# A nanobody against a bacterial GIY-YIG nuclease family protein

A tryptophan on a loop was the most distinctive residue of this site on a bacterial GIY-YIG nuclease family protein. A lysine shared its loop, and a neighboring helix presented an arginine among several methionines. All structures and binding effects described here were computed, and none was measured.

Target sequence: MDKRAEMKLAYKNRPKHMGIFQIRNRVNGKVLLGSSLNLDGMLNRFQMMTQYDWGWKGNSRLDAEMKAYGPENFEIEILDRLKPNEDPLYDYREDLKALEELWLEKLQPYDERGYHKRKP

Starting nanobody (VHH) sequence: EVQLVESGGGVVQPGGSLRLSCAASGFTISSYDMYWYRQAAGIERELIAAINDAGDTGYVDSVKGRFTISRDNSENTMYLQMNSLRAEDTGLYYCATFDDGDDDDSPEYWGQGTLVTVSS

The predicted pose of the binder on its target:
Amino acid sequence: MDKRAEMKLAYKNRPKHMGIFQIRNRVNGKVLLGSSLNLDGMLNRFQMMTQYDWGWKGNSRLDAEMKAYGPENFEIEILDRLKPNEDPLYDYREDLKALEELWLEKLQPYDERGYHKRKP
Amino acid sequence: EVQLVESGGGVVQPGGSLRLSCAASGFTISSYDMYWYRQAAGIERELIAAINDAGDTGYVDSVKGRFTISRDNSENTMYLQMNSLRAEDTGLYYCATFDDGDDDDSPEYWGQGTLVTVSS
Repeated sequence: MDKRAEMKLAYKNRPKHMGIFQIRNRVNGKVLLGSSLNLDGMLNRFQMMTQYDWGWKGNSRLDAEMKAYGPENFEIEILDRLKPNEDPLYDYREDLKALEELWLEKLQPYDERGYHKRKP
Repeated sequence: EVQLVESGGGVVQPGGSLRLSCAASGFTISSYDMYWYRQAAGIERELIAAINDAGDTGYVDSVKGRFTISRDNSENTMYLQMNSLRAEDTGLYYCATFDDGDDDDSPEYWGQGTLVTVSS
């Protein structure tokens, strides 16, 4: 592999679209809040899971309601983004976790409001 | 002990093909939904293809028509046939599965990954 091509690919694939998203049941207003360093990948996952009517593996409450209400009643949206740092090797995981915690506090997506389980 | 081991990665030219394998042990793959993820440098893993316990398959749009997921139950092995490869397909490829009943939004079990490099 050409080293110039390797560097261009690494730069091309650096985090550009990272932040907070929600998946919302349009019928009852419940939400699943999530964060991602790759929001485009998460949108693609949502599109795949709804296109094939496969529910949402990893969250049993959302999975059950996607199957019960049908995938057409769910939507995904981006709520917030982290701005990219000038350092292409900067680790955004702590920043993203902090941002997610702020949104969890804001939305309180538990019980009748959403699909998150309160942690003991 | 649950183990997933990916193999078949390598260096190919654009337009080329590779077949990835995911050998599983410690569980029967035909009883679970199985997933292929890929990870480009500097971003988190993204779902690209899945096969459910009934054998139905699904793909994200960026690989649909080019990649084919399959499994051989007698060898307890899942495959990803990758055709018409592009530079953006470069990355580490992982197979994964969710633990039953887990309310985590990511798969519980992962392989170590196999590297695919597409360069001219």

Residues are numbered sequentially along each chain, not by an antibody scheme. Each trial made one swap in the current lead, the best design up to that point.

## CDR3 and the target's Arg45 and Ser60

The first trial, F98Y, added a hydroxyl to Phe98 in the binder's CDR3 loop, which rested against target Lys57 and Gly58. With this swap, the nanobody ended up a stronger predicted binder and became the current lead. Tyr98 kept both contacts and hydrogen-bonded to target Arg45, which also gained a salt bridge from binder Asp105. The hydroxyl probably helped by adding a polar contact without sacrificing the ring.

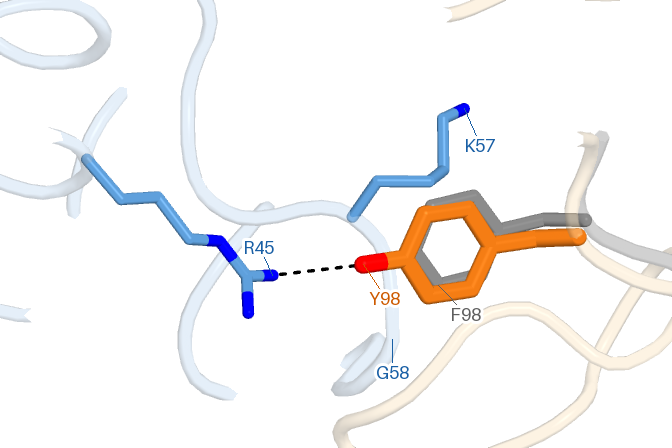
F98Y, with the old side chain in gray, the new one in orange, and target Arg45, Lys57 and Gly58 in blue. Each close-up shows one of several predicted models, with close polar atoms joined by dashes; the text goes by what most predictions agree on, which may be fewer bonds.

Y98D replaced that tyrosine, and its contacts with target Arg45, Lys57 and Gly58, with a short acid. Set against the current lead, the variant was predicted to bind more weakly. It could not be placed reliably on the target, suggesting that charge was no substitute for the ring, even near basic residues.

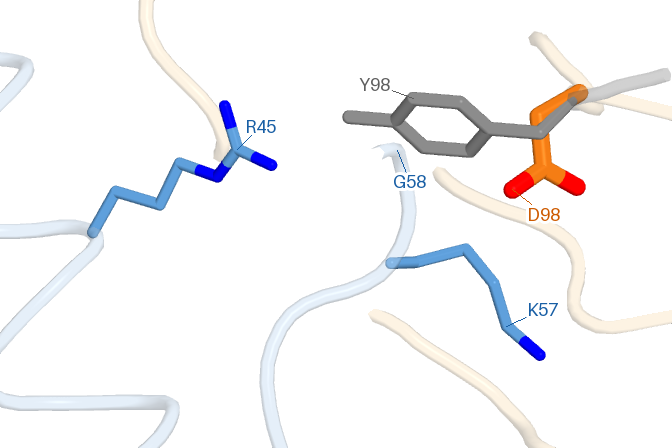
Y98D laid onto the earlier design's pose, with target Arg45, Lys57 and Gly58.

D103T changed a CDR3 aspartate that hydrogen-bonded to the backbone and side chain of target Ser60 and formed a salt bridge with Lys117. The swap seemed to hurt predicted binding. Thr103 only grazed target Gly58 and Asn59, and binder Asp105 lost its links to target Arg45 and Trp56. A neutral hydroxyl apparently could not do the carboxylate's work.

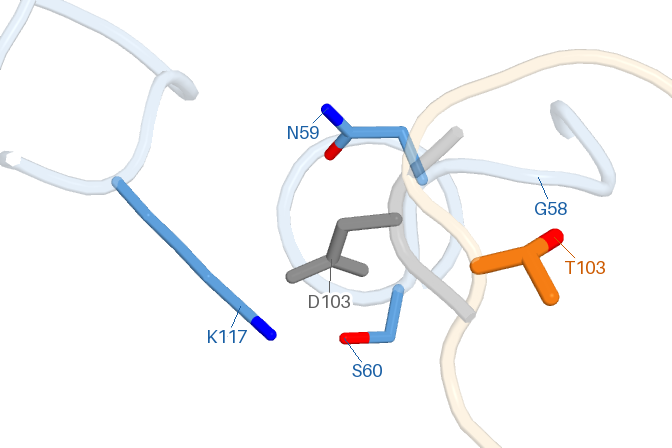
D103T beside target Gly58, Asn59, Ser60 and Lys117.

## CDR2 beside the target's Trp54

A50Y put a large ring in place of CDR2's Ala50, which lay against target Trp54. The nanobody ended up a far weaker binder in the prediction. No dependable pose emerged, perhaps because a space suited to a methyl group could not hold tyrosine.

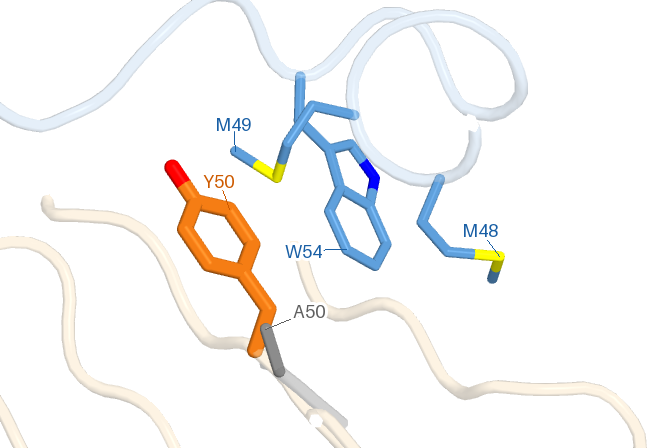
A50Y with target Met48, Met49 and Trp54.

## The acidic and aromatic residues of CDR3

D102S removed the charge from binder Asp102, which only brushed target Gly58 and Asn59. Compared with the current lead, the variant was a far weaker predicted binder. Its pose was uncertain, and the aspartate's faint contacts did not explain so large a loss.

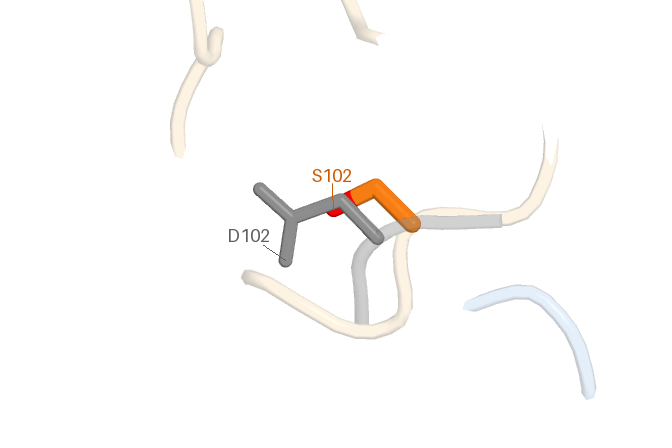
D102S, with no target residue close enough to be drawn.

Y98W enlarged the binder ring that met target Arg45, Lys57 and Gly58. This appeared to hurt modelled binding. In a shifted pose, Trp98 leaned on target Met42 and Arg45 without the hydrogen bond, and framework contacts with target Asn38 and Met48 disappeared. The extra bulk may have cost more elsewhere than it gained locally.

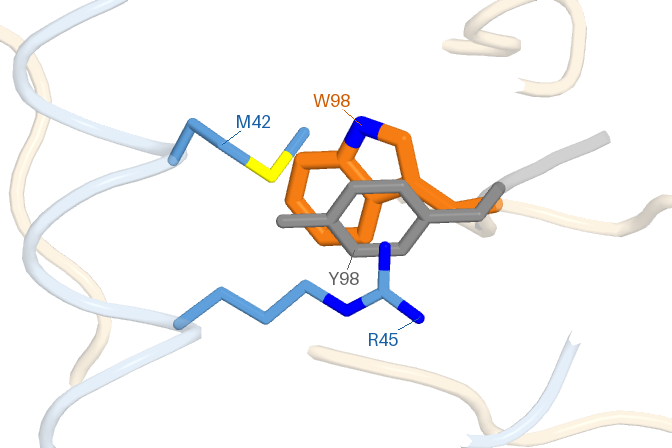
Y98W near target Met42 and Arg45, with the old binder laid onto the new pose.

D103Y put an aromatic ring where the binder's aspartate held target Ser60 and Lys117. With it, predicted binding ended up weaker. The binder shifted, Tyr103 merely skimmed target Leu33, Gly34, Glu100 and His116, and binder Asp33 lost its salt bridge to target Lys57. Removing the acid probably released an anchor.

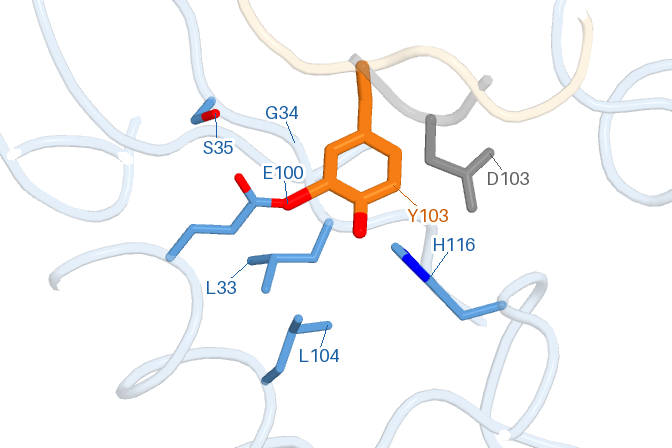
D103Y near target Leu33, Gly34, Glu100 and His116, with the old binder laid onto the new pose.

D103S offered the same target partners, Ser60 and Lys117, a small hydroxyl. Against the current lead, this variant was computed to bind more weakly. The pose moved, leaving Ser103 in glancing contact with target Gly58 and Asn59. Binder Asp102 took over bonds to Ser60 and Lys117, which suggested a preference for an acid there, but framework contacts with target Asn38 and Gln47 were lost.

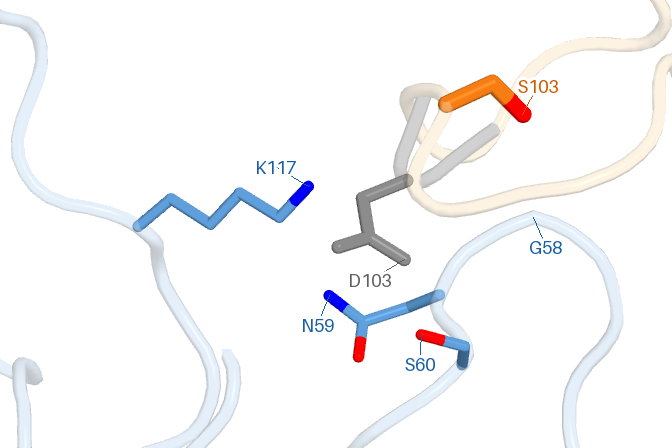
D103S with target Gly58, Asn59, Ser60 and Lys117.

## CDR1 and CDR3 along the target's Lys57 loop

D33Y exchanged CDR1's Asp33, salt-bridged to target Lys57, for tyrosine. The swap seemed to help predicted binding and joined F98Y in the current lead. Tyr33 lay against target Met49, Trp54 and Lys57 and hydrogen-bonded to the Trp54 backbone. The pose shifted, bringing binder Tyr35 onto target Arg45 and Met49. This broader packing plausibly outweighed the loss of the salt bridge and some framework contacts.

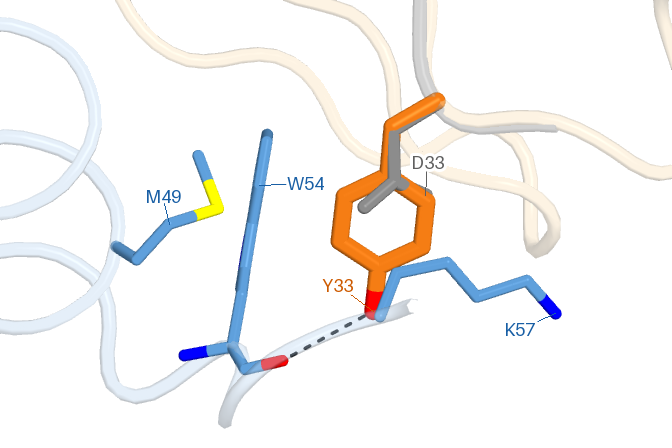
D33Y with target Met49, Trp54 and Lys57, the old binder laid onto the new pose.

D103N made an amide of binder Asp103, which in this pose only grazed target Gly58. The variant ended up with predicted binding much like that of the current lead and was not carried forward. Asn103 grazed the same glycine. With no salt bridge to lose, a neutral residue of similar shape was apparently tolerated.

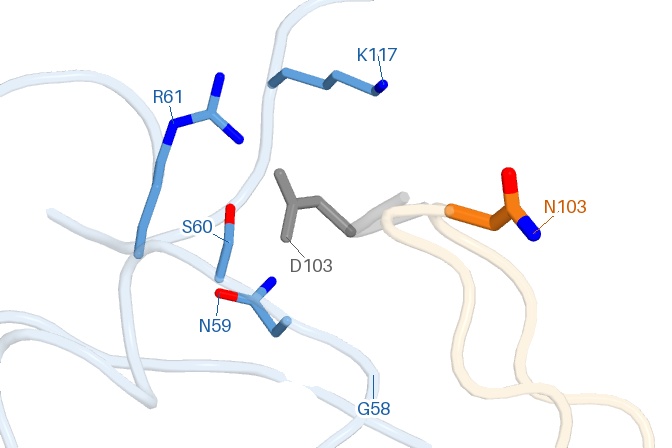
D103N near target Gly58, Asn59, Ser60, Arg61 and Lys117.

Y33N removed the binder ring spanning target Met49, Trp54 and Lys57. Set against the current lead, it gave a far weaker predicted binder. Asn33 found no lasting partner, the pose moved, and binder Tyr35 left target Arg45 and Met49. The ring had probably helped to seat its neighbor as well.

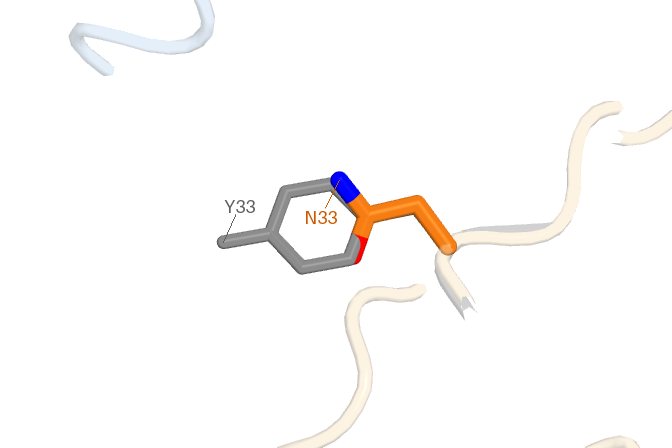
Y33N, with the old binder laid onto the new pose and no target residue close enough to be drawn.

D102N neutralized binder Asp102, then in light contact with target Gly58 and Ser60. The change appeared to hurt computed binding. Asn102 still brushed Gly58, but binder Tyr35 and Tyr37 lost hydrogen bonds to target Arg45 and Gly41, respectively. Since the shape hardly changed, the charge may have mattered at a distance.

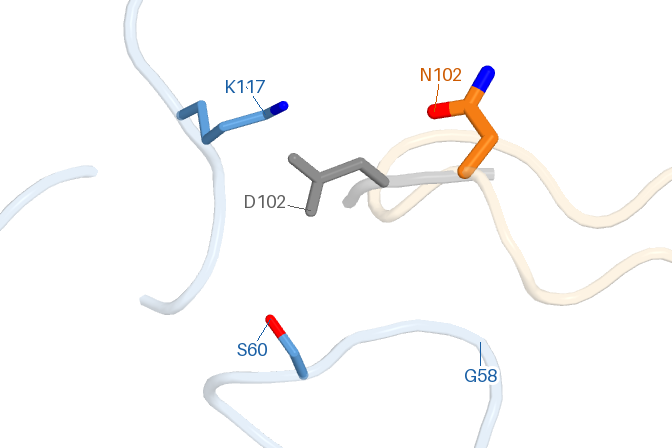
D102N with target Gly58, Ser60 and Lys117.

## CDR2 and CDR1 around the target's Trp54

I51Y enlarged CDR2's Ile51, which scarcely reached target Trp54. The nanobody ended up a weaker predicted binder. Tyr51 made no persistent target contact, and binder Tyr37 lost its bond to the backbone of target Gly41. The ring may have disturbed CDR2 while adding no packing of its own.

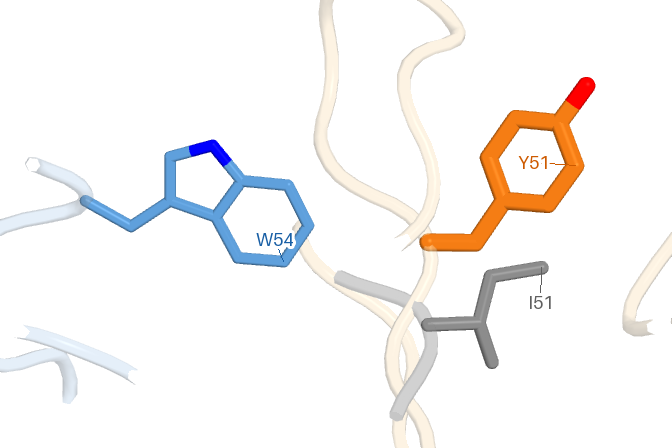
I51Y beside target Trp54.

A50V added two methyl groups to the binder alanine touching target Trp54. Relative to the current lead, the variant was predicted to bind far more weakly. Val50 touched both Met48 and Trp54 of the target, but binder Tyr35 came away from target Met49. Even modest bulk here may have wedged the surfaces apart.

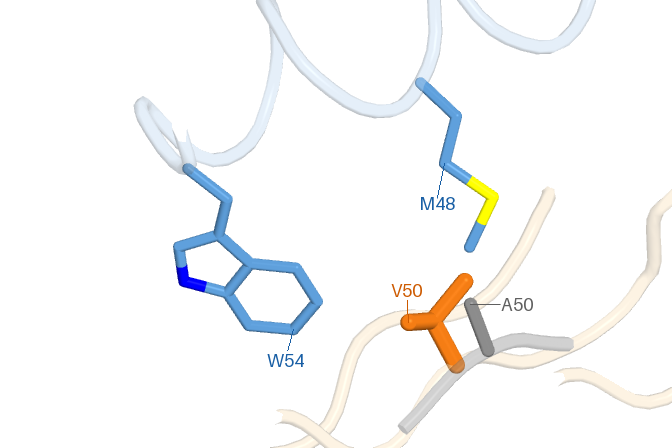
A50V with target Met48 and Trp54.

A50Y again replaced the alanine beside target Trp54, now in a binder carrying Tyr33. It seemed to hurt predicted binding severely. No trustworthy pose was found, consistent with crowding at this position.

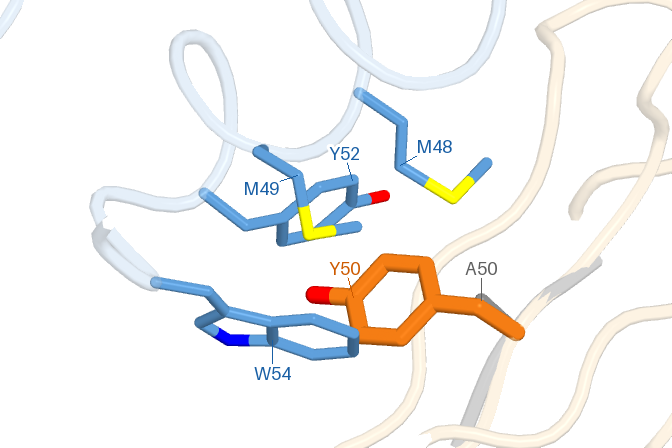
A50Y laid onto the earlier design's pose, with target Met48, Met49, Tyr52 and Trp54.

Y33R placed a positive charge where the binder's tyrosine met target Met49, Trp54 and Lys57. Modelled binding ended up far weaker. The complex had no reliable arrangement. Arginine probably lost the ring's packing and may also have repelled the lysine.

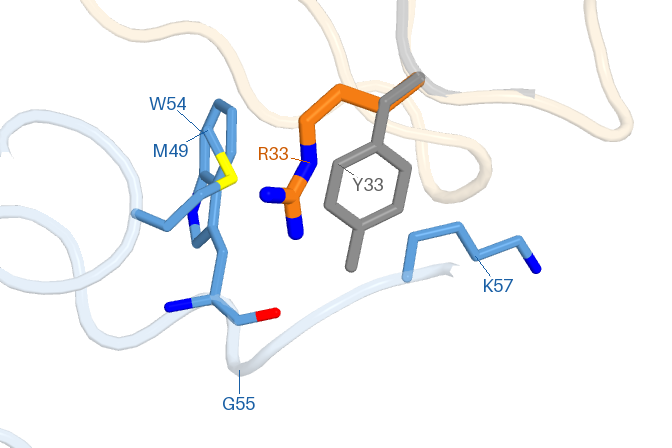
Y33R laid onto the earlier design's pose, with target Met49, Trp54, Gly55 and Lys57.

N52T changed CDR2's Asn52, which rested on target Trp54. Set against the current lead, the variant was a far stronger predicted binder and took its place. Thr52 kept the tryptophan contact, while binder Ala50 gave it up. In the framework, Gln39 and the backbone of the binder's own Arg45 gained hydrogen bonds to target Asn13 and Asn38, respectively, and Leu47 met target Arg45. Threonine's methyl group may have suited the indole better than an amide did, letting the whole binder settle.

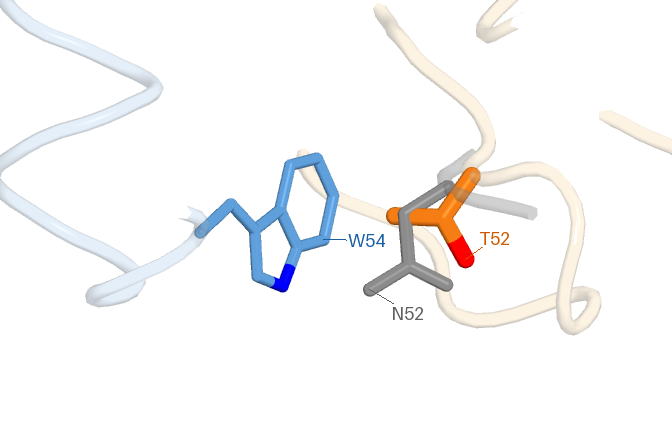
N52T beside target Trp54.

## The rim at CDR3 and the aromatic patch at CDR1

D102L made a hydrophobic residue of binder Asp102, which just brushed target Gly58. The swap seemed to hurt predicted binding. Leu102 had no stable partner, and binder Asp105 came near the like-charged target Glu100. Losing the acid may have repositioned the loop unfavorably.

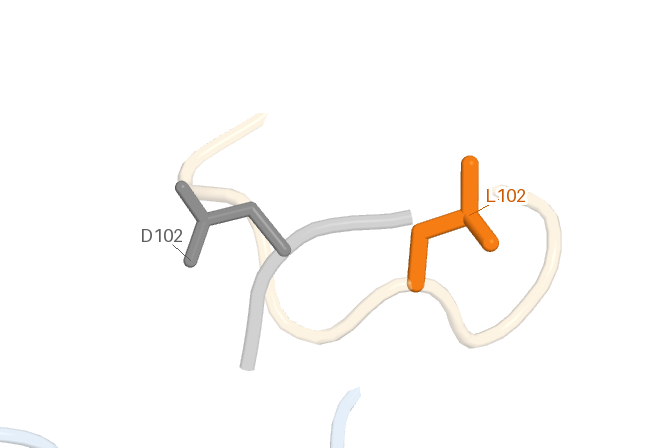
D102L, with no target residue close enough to be drawn.

Y33E substituted a flexible acid for the binder ring lying on target Met49, Trp54 and Lys57. The nanobody ended up far weaker in computed binding. In a shifted pose, Glu33 hardly reached Lys57, and binder Tyr35 and Tyr37 lost their hydrogen bonds to the target. Opposite charge was apparently a poor replacement for aromatic packing.

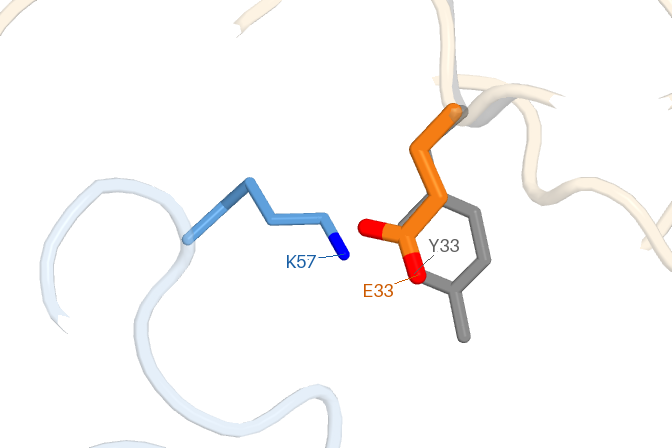
Y33E near target Lys57, with the old binder laid onto the new pose.

## The whole interface

The best design of the series carried D33Y+N52T+F98Y. It was predicted to bind far more strongly than the start, and its interface was modelled with confidence.

Final sequence: EVQLVESGGGVVQPGGSLRLSCAASGFTISSYYMYWYRQAAGIERELIAAITDAGDTGYVDSVKGRFTISRDNSENTMYLQMNSLRAEDTGLYYCATYDDGDDDDSPEYWGQGTLVTVSS

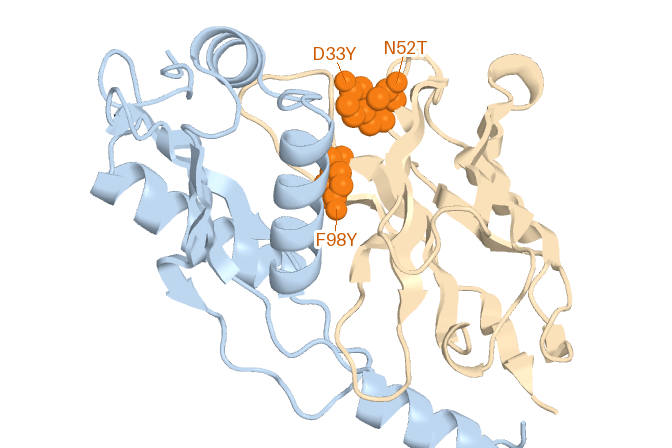
The final complex, with the target in pale blue, the binder in pale orange and the side chains of D33Y+N52T+F98Y as orange spheres.

The predictions favored close packing around the target's Trp54. Binder position 33 did best with tyrosine, which covered target Met49, Trp54 and Lys57, and position 52 did much better with threonine than with asparagine. At position 98, tyrosine outranked phenylalanine, tryptophan and aspartate. In the final pose it lay against target Met42 and Arg45, while binder Tyr35 supplied the hydrogen bond to that arginine. Framework residues, including Tyr37, Gln39 and Leu47, extended the interface, although no swap tested them.

The predictions also favored acids in CDR3. Asp102 outranked every replacement despite little direct contact. Asp103 again engaged target Ser60 and Lys117 in the final complex, and only asparagine had matched it, in a pose lacking those contacts. The changes to avoid, by these predictions, were added bulk at binder positions 50 and 51, charged or small polar residues at 33, and loss of the negative charge at 102.